Researcher: A glutamate sits among aromatic and aliphatic side chains at a largely helical site on our target, the CSON010336 protein of Culicoides sonorensis. The binder is a nanobody, numbered sequentially along its chain.

Target: MPSDLEIEEIHNLLSRHRIQIGKDIEAHLLGLLVKKNVLTLDDEEFVSNGLTIDDKCNRLIEIISKNGYDKFQEFCYSIESEFTKLITDLINDGLNCSKLN

Starting nanobody: QVQLVESGGGLVQAGGSLRLSCAASGFTFSDGYTHWYRQAPGKEREWVAAIIGRSGITHYADSVKGRFTISRDNAKNTVYLQMNSLKPEDTAVYYCNVFLVNREYGLANYWGQGTQVTVSA

A model of the two together, with the target as the first chain:
Amino acid sequence: MPSDLEIEEIHNLLSRHRIQIGKDIEAHLLGLLVKKNVLTLDDEEFVSNGLTIDDKCNRLIEIISKNGYDKFQEFCYSIESEFTKLITDLINDGLNCSKLN
Amino acid sequence: QVQLVESGGGLVQAGGSLRLSCAASGFTFSDGYTHWYRQAPGKEREWVAAIIGRSGITHYADSVKGRFTISRDNAKNTVYLQMNSLKPEDTAVYYCNVFLVNREYGLANYWGQGTQVTVSA
């Protein structure tokens, strides 16, 4: 089980990039995540049922963050080739994480 | 424990080439997101290039596109920066950085000590 601090760290990182995440959801991010087994079909339905793009972002961020570092790593690996803006933004922002040694 | 050691810097005339190396211990480069940064005297540290995770996809700052190439040799656990057509504005200390995301390290950054590159006119 991921710790509360682990979850919060990932959640905060993803939340700082919600605008780009929203653009990528509109482009086909959820379908890719299902294809790569990061999300289940039930997860994709839950995220897609968000009433606004911001709600969809919140739902996706919760799913990724609550499953800790391993899920977040799977997420990063899945988007490396098709969502290069997002992965680059997340990696560069990762430099601001509290575990900088 | 994670360590990064840069080498290959030096003095070169404009138009010349250098190859920088970043050797790693304590982790495997294919598990991380590796960057080269540089910092010239009196300036802020500037991102130069990246090689990403398992895919090995590369990215470059506009100022170095077409001149610099980042690559990785997994057998030697070493990342390289091949710098061609060097210009005086490329003069800086070059730093290797890795961002790691896994259960062992969490979200962590490691930096090398840097290697000086000086390009004379």
């Amino acid at each position: 089980m991921p710790s509360d601090l682990e979850i919060e760290e990932i959640h905060n990182l993803l939340s700082r990039h919600r605008i780009q995440i929203g653009k990528d959801i509109e482009a086909h991010l959820l379908g890719l995540l299902v294809k790569k087994n990061v999300l289940t079909l039930d997860d994709e339905e839950f995220v897609s049922n968000g009433l606004t793009i911001d709600d969809k972002c919140n739902r996706l961020i919760e799913i990724i963050s609550k499953n800790g570092y391993d899920k977040f790593q799977e997420f990063c690996y899945s988007i490396e080739s098709e969502f290069t803006k997002l992965i680059t933004d997340l990696i560069n922002d990762g430099l601001n994480c509290s575990k900088l040694n | 424990q994670v360590q990064l050691v840069e080498s290959g810097g030096g003095l070169v005339q404009a138009g010349g080439s250098l190859r920088l190396s970043c050797a790693a211990s304590g982790f495997t480069f294919s598990d991380g997101y590796t960057h080269w940064y540089r910092q010239a005297p009196g300036k802020e540290r500037e991102w130069v290039a990246a090689i990403i995770g398992r895919s090995g996809i590369t990215h470059y700052a506009d100022s170095v596109k077409g001149r610099f190439t980042i690559s990785r040799d997994n057998a030697k656990n070493t990342v390289y920066l091949q710098m061609n057509s060097l210009k005086p504005e490329d003069t800086a200390v070059y730093y290797c950085n890795v961002f790691l995301v896994n259960r062992e390290y969490g979200l962590a950054n490691y930096w090398g000590q840097g290697t000086q590159v000086t390009v004379s006119a």

Modeller: That glutamate is the target's E80, which the nanobody meets with CDR1 and CDR2. CDR3 stretches from the target's Y69 and F72 to its I91 and L95. Every structure and binding effect here is computed, not measured.

Researcher: In CDR2, S55 hydrogen-bonds to the target's E80 through side chain and backbone, while N102 in CDR3 grazes the target's Y69 and Q73. Does S55Q+N102W strengthen the predicted hold?

Modeller: No, predicted binding gets weaker, and the mutant has no reliable placement. Glutamine may overshoot the glutamate, or tryptophan may crowd the helix.

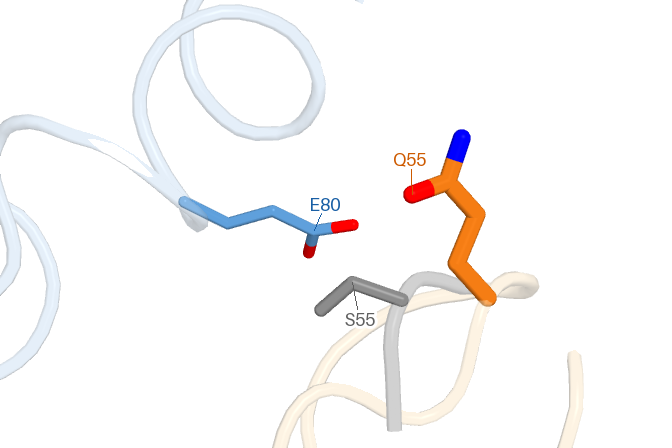
S55Q beside the target's E80, with the old side chain gray, the new one orange and target residues blue. Here and below, any dashes link polar atoms that lie close in one sampled model; the description keeps to bonds found in a majority of the models.

Researcher: V101 in CDR3 rests against the target's F72 and Q73, with a backbone hydrogen bond to the latter. Its neighbour N102 makes only glancing contact. Is binding preserved, improved or reduced following V101L+N102F?

Modeller: Reduced, in the prediction, again without a trustworthy pose. Both mutants put an aromatic ring at 102, so bulk there is a suspect, though leucine's shape could also matter.

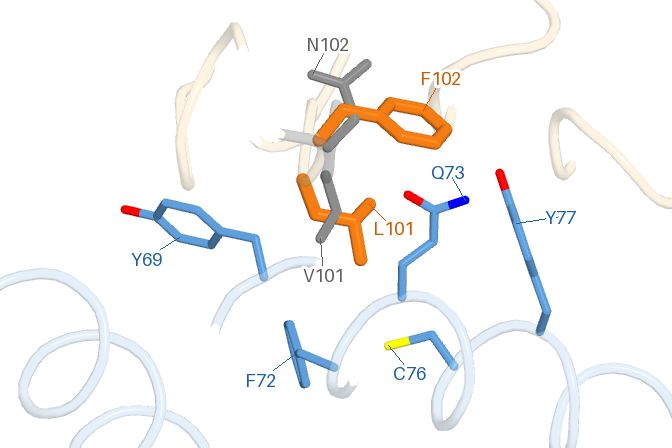
V101L+N102F with the target's Y69, F72, Q73, C76 and Y77.

Researcher: L107 in CDR3 lies against the target's E9, Y69 and F72. What is the net effect of L107Y?

Modeller: A large net loss in predicted binding, with no dependable pose. This replacement comes alone, and suggests that a long, rigid phenol does not fit where leucine nestles against the target's rings.

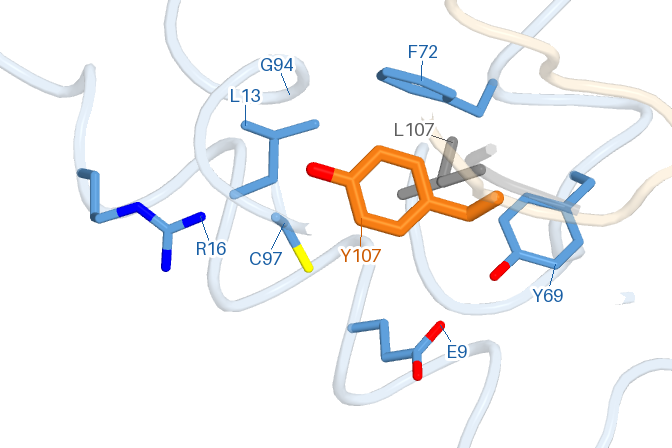
L107Y with target residues including E9, L13, Y69 and F72.

Researcher: S30 in CDR1 just brushes the target's Y77, and Y105 in CDR3 has no lasting contact. Rate S30G+Y105F.

Modeller: Neutral, most likely, for predicted binding, so the starting design remains the incumbent. Neither new residue engages the target steadily, which fits peripheral positions, though the binder's Y33 loses its packing against the target's E80.

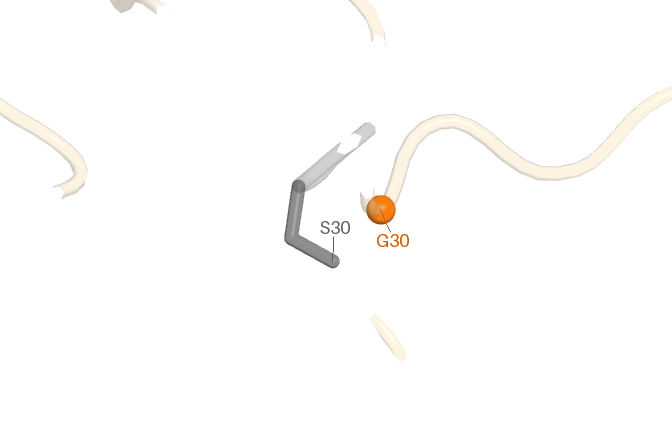
S30G, with no target residue close enough to draw.

Researcher: V101 touches the target's F72 and Q73. N109, also in CDR3, meets the target's L95 and hydrogen-bonds to its G94 backbone. Does V101I+N109H strengthen the hold?

Modeller: Yes, it strengthens predicted binding, and this mutant becomes the incumbent. I101 gives up the backbone bond to Q73 but also reaches the target's Y69, while H109 bonds to the target's I91 backbone. The pose shifts, bringing framework Y37 and W47 to the target's N92 and L100, and the binder's R54 gains a hydrogen bond to the target's Y77. The broader footprint may explain the gain, but neither replacement can claim it alone.

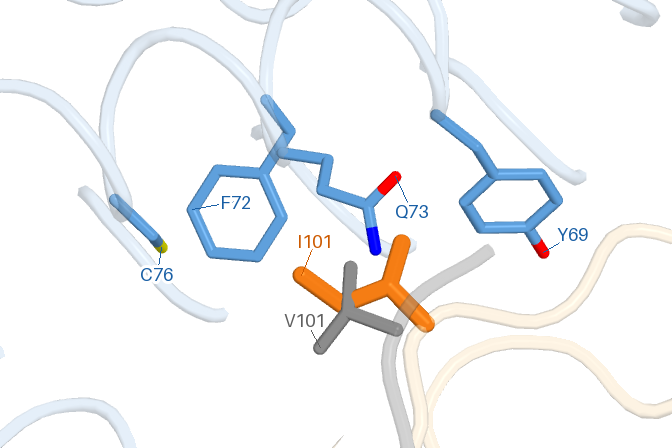
V101I with the target's Y69, F72, Q73 and C76.

Researcher: F99 in CDR3 leans on the target's I91. L107 now contacts the target's E9, I10, L13, Y69 and F72, with a backbone bond to E9. Is binding preserved, improved or reduced following F99K+L107V?

Modeller: Sharply reduced, by prediction, and no convincing pose emerges. Burying lysine's charge against an isoleucine is plausibly costly, but this pair cannot separate that from the shortening at 107.

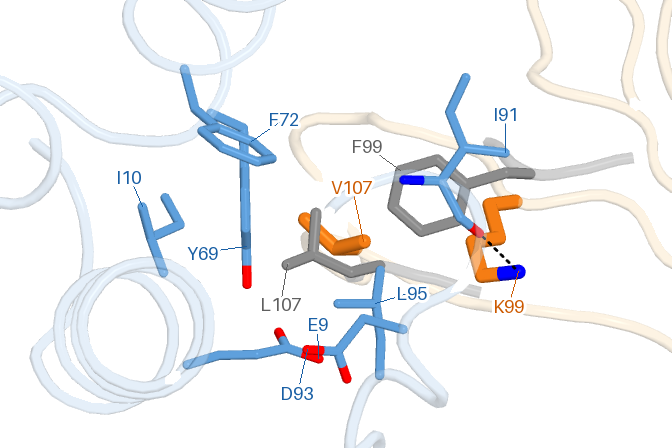
F99K+L107V with target residues including E9, Y69, F72 and I91.

Researcher: H35 in CDR1 touches the target's I91, and G53 in CDR2 skims its E80. What is the net effect of H35Y+G53S?

Modeller: A net loss in predicted binding. Y35 still meets I91, and S53 adds a hydrogen bond to E80 and contact with the target's Y77. However, the binder's R54 loses its bond to Y77, and its H59 leaves the target's T88. The added bulk may displace neighbouring contacts.

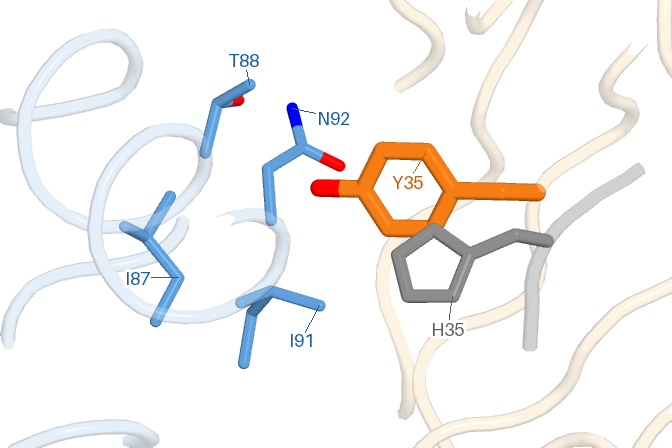
H35Y with the target's I87, T88, I91 and N92.

Researcher: F99 sits on the target's I91, while H109 bonds to that residue's backbone and touches the target's L95. Rate F99Q+H109N.

Modeller: Very harmful to predicted binding, most likely. Q99 touches the target's I91, G94 and L95, but offers them a polar amide. N109 keeps L95 without the backbone bond. The pose shifts, and the contacts gained earlier by the binder's Y37, W47 and R54 vanish, hinting that histidine supports that arrangement.

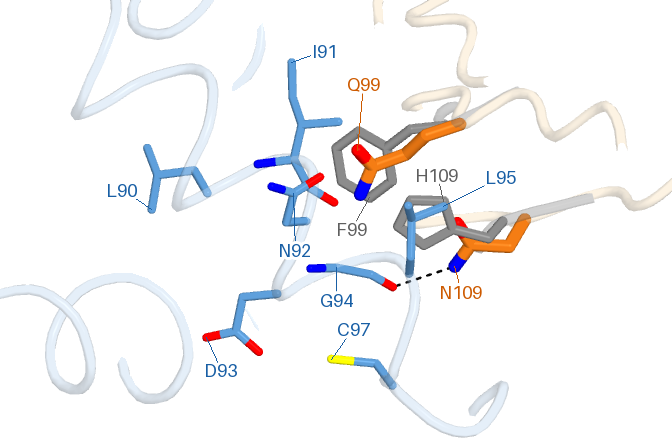
F99Q+H109N with target residues including I91, N92, G94 and L95.

Researcher: Y33 in CDR1 hydrogen-bonds to the target's E80 and lies across its I87 and I91, and F99 also covers I91. Does Y33N+F99L strengthen the hold?

Modeller: No, predicted binding gets much weaker, and the placement is uncertain. Removing both rings probably leaves the hydrophobic patch poorly covered, and asparagine lacks tyrosine's reach toward the glutamate.

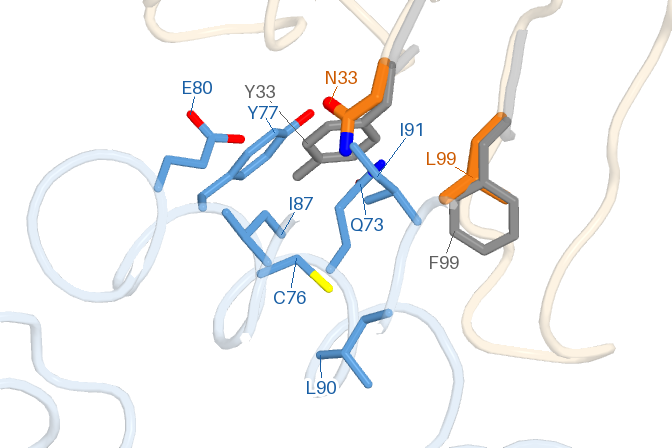
Y33N+F99L laid onto the earlier design's pose, with target residues including E80, I87 and I91.

Researcher: I52 in CDR2 currently contacts only the target's E80. Is binding preserved, improved or reduced following I52F?

Modeller: Improved, in the prediction, giving a new incumbent. F52 keeps E80 and extends to the target's I87 and I91, although the binder's H59 loses the target's T88. Covering those nonpolar side chains plausibly helps in this setting.

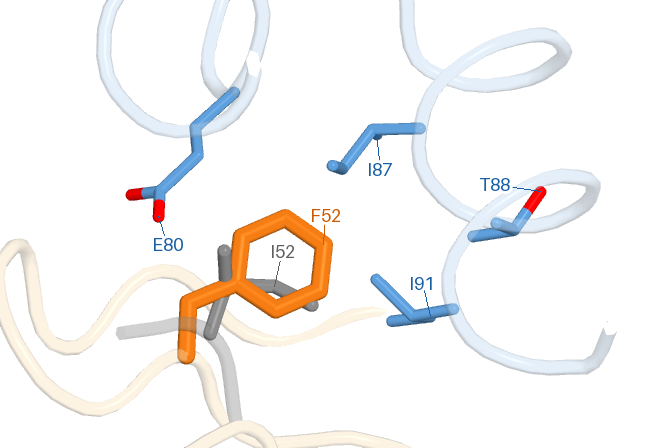
I52F with the target's E80, I87, T88 and I91.

Researcher: Y33 spans the target's Y77, E80, I87 and I91, hydrogen-bonding to E80. R103 in CDR3 forms a salt bridge with the target's E6. What is the net effect of Y33L+R103H?

Modeller: A large net loss in predicted binding. L33 retains only I91, and H103 trades the salt bridge for a hydrogen bond to the target's D70. Leucine cannot supply tyrosine's hydroxyl or breadth, a likely cost, though the lost charge pair may contribute.

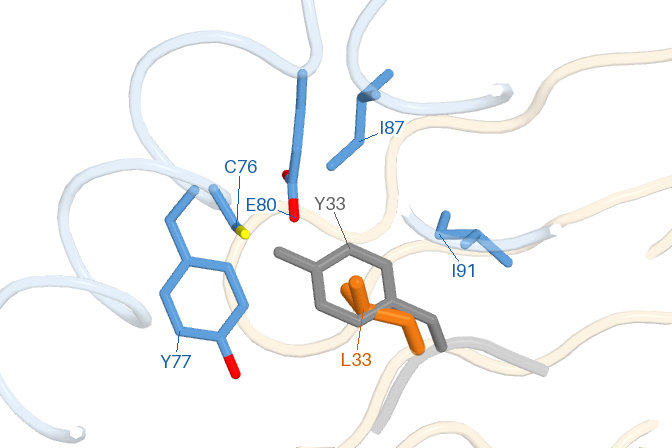
Y33L with the target's C76, Y77, E80, I87 and I91.

Researcher: F29 in CDR1 makes no persistent contact. L107 still meets the target's E9, I10, L13, Y69 and F72, with its backbone bond to E9. Rate F29V+L107V.

Modeller: Beneficial to predicted binding, most likely, and both carry forward. V29 stays off the target, V107 loses I10 and the backbone bond, and the binder's S55 gains a backbone bond to the target's E80. These contacts do not clearly explain the gain. Since valine is tolerated here, the earlier F99K+L107V loss points toward the lysine.

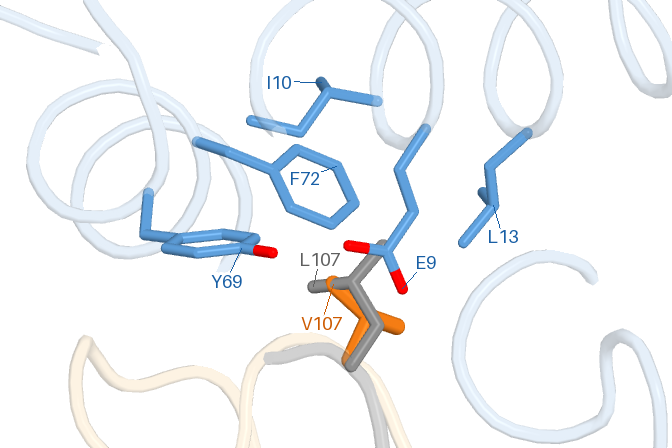
L107V with the target's E9, I10, L13, Y69 and F72.

Researcher: R54 in CDR2 rests on the target's Y77, while Y110 in CDR3 has no regular partner. Does R54P+Y110N strengthen the hold?

Modeller: No, predicted binding gets weaker. P54 still touches Y77 and N110 remains unengaged, but S55 loses its backbone bond to the target's E80. Proline may constrain the loop and offer the ring less surface than arginine does.

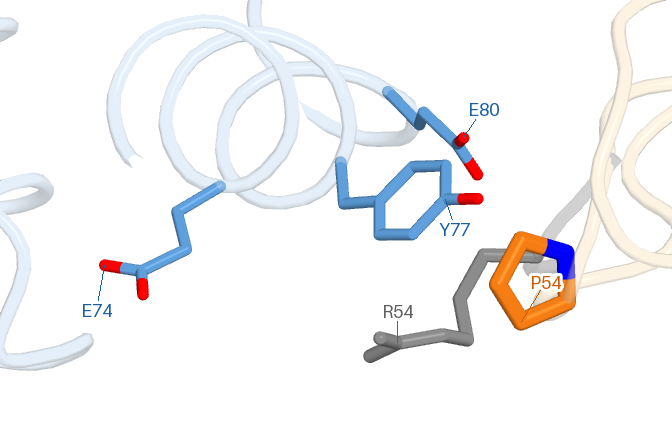
R54P with the target's E74, Y77 and E80.

Researcher: R54 lies against the target's Y77, and F99 now touches its L13 and I91. Is binding preserved, improved or reduced following R54S+F99Y?

Modeller: Reduced, as modelled. S54 keeps Y77, while Y99 keeps I91, loses L13 and bonds to the target's L90 backbone. The binder's H35, Y37 and H109 lose hydrogen bonds to the target's I91, N92 and D93, respectively. Accommodating the hydroxyl may disturb that network, though shortening residue 54 could also cost something.

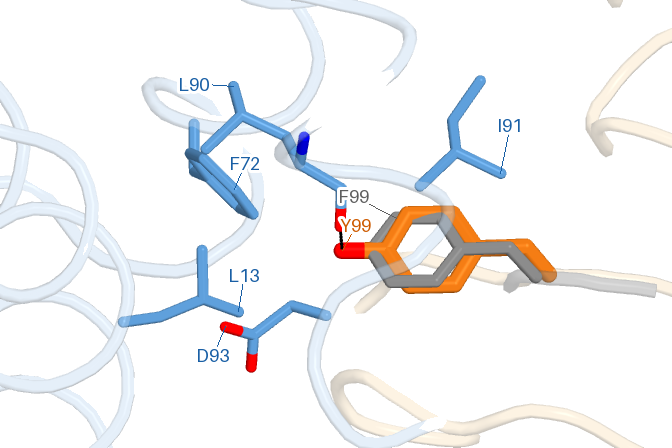
F99Y with the target's L13, F72, L90, I91 and D93.

Researcher: F52 covers the target's E80, I87 and I91, and S55 bonds to E80 through side chain and backbone. What is the net effect of F52E+S55Y?

Modeller: A large net loss in predicted binding. E52 makes only faint contact with E80 and I91, and Y55 keeps the backbone bond but not the side-chain one. The binder's H35 and Y37 lose hydrogen bonds too. Repulsion between the two glutamates is a plausible cause, alongside the missing serine.

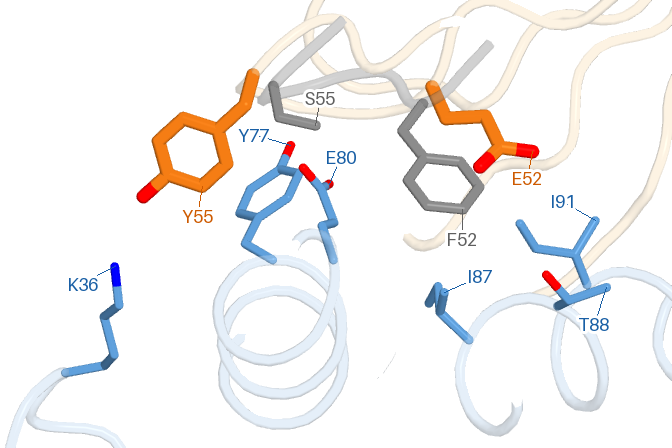
F52E+S55Y with target residues including Y77, E80, I87 and I91.

Researcher: F52 still spans the target's E80, I87 and I91, and N102 grazes its Y69. Rate F52A+N102G.

Modeller: Beneficial to predicted binding, most likely, and it becomes the incumbent. A52 hardly reaches E80, and G102 only skims Y69. The binder's H59 moves from the target's T84 to T88, and its R103 regains the salt bridge to the target's E6. Glycine may free CDR3 to settle, but the contacts leave the cause open. The ring at 52 is evidently dispensable in this combination.

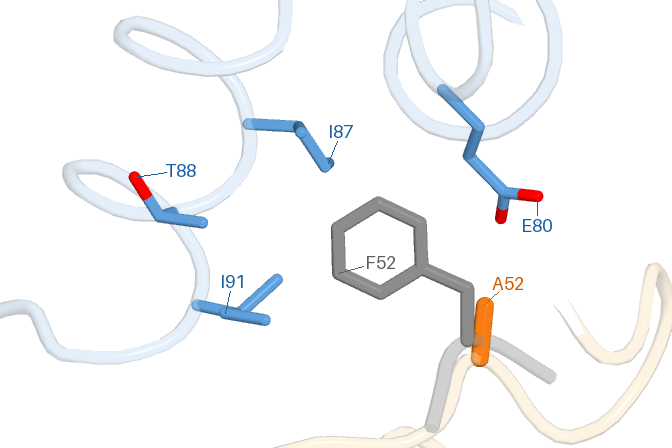
F52A with the target's E80, I87, T88 and I91.

Researcher: Which design comes out best overall?

Modeller: This one, carrying F29V+I52A+V101I+N102G+L107V+N109H relative to the start. Its predicted binding is far better, and its modelled interface is confident.

Final nanobody: QVQLVESGGGLVQAGGSLRLSCAASGFTVSDGYTHWYRQAPGKEREWVAAIAGRSGITHYADSVKGRFTISRDNAKNTVYLQMNSLKPEDTAVYYCNVFLIGREYGVAHYWGQGTQVTVSA

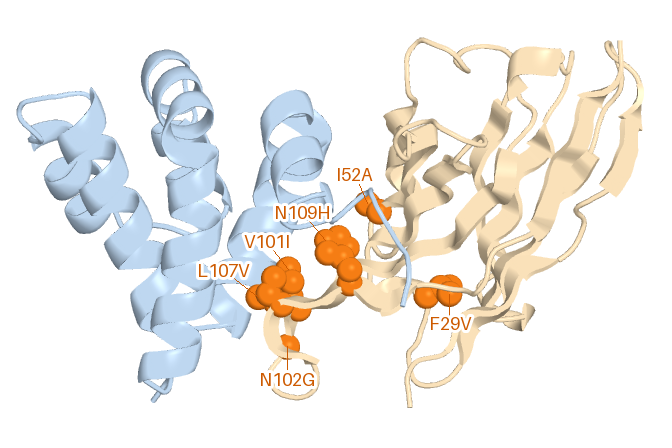
The final complex, with the target pale blue, the binder pale orange and side chains that differ from the start as orange spheres.

Researcher: What does this target want from a binder?

Modeller: The predictions favor nonpolar cover for the target's I87 and I91, with hydrogen bonds to its E80. The binder's Y33 supplies both, supported by F99 on I91, S55 at E80 and R54 against the target's Y77. Compact branched side chains at binder positions 101 and 107 suit the target's Y69 and F72, and R103 pairs with its E6. The binder's H35, Y37 and H109 hydrogen-bond along the target's I91 to D93, while framework residues cover its L95 and L100.

The predictions disfavor tyrosine at binder position 107. With less certainty, because those replacements come in pairs, they also disfavor losing Y33 or F99, larger side chains at 55, rings at 102, and an acid at 52, where either phenylalanine or alanine can serve.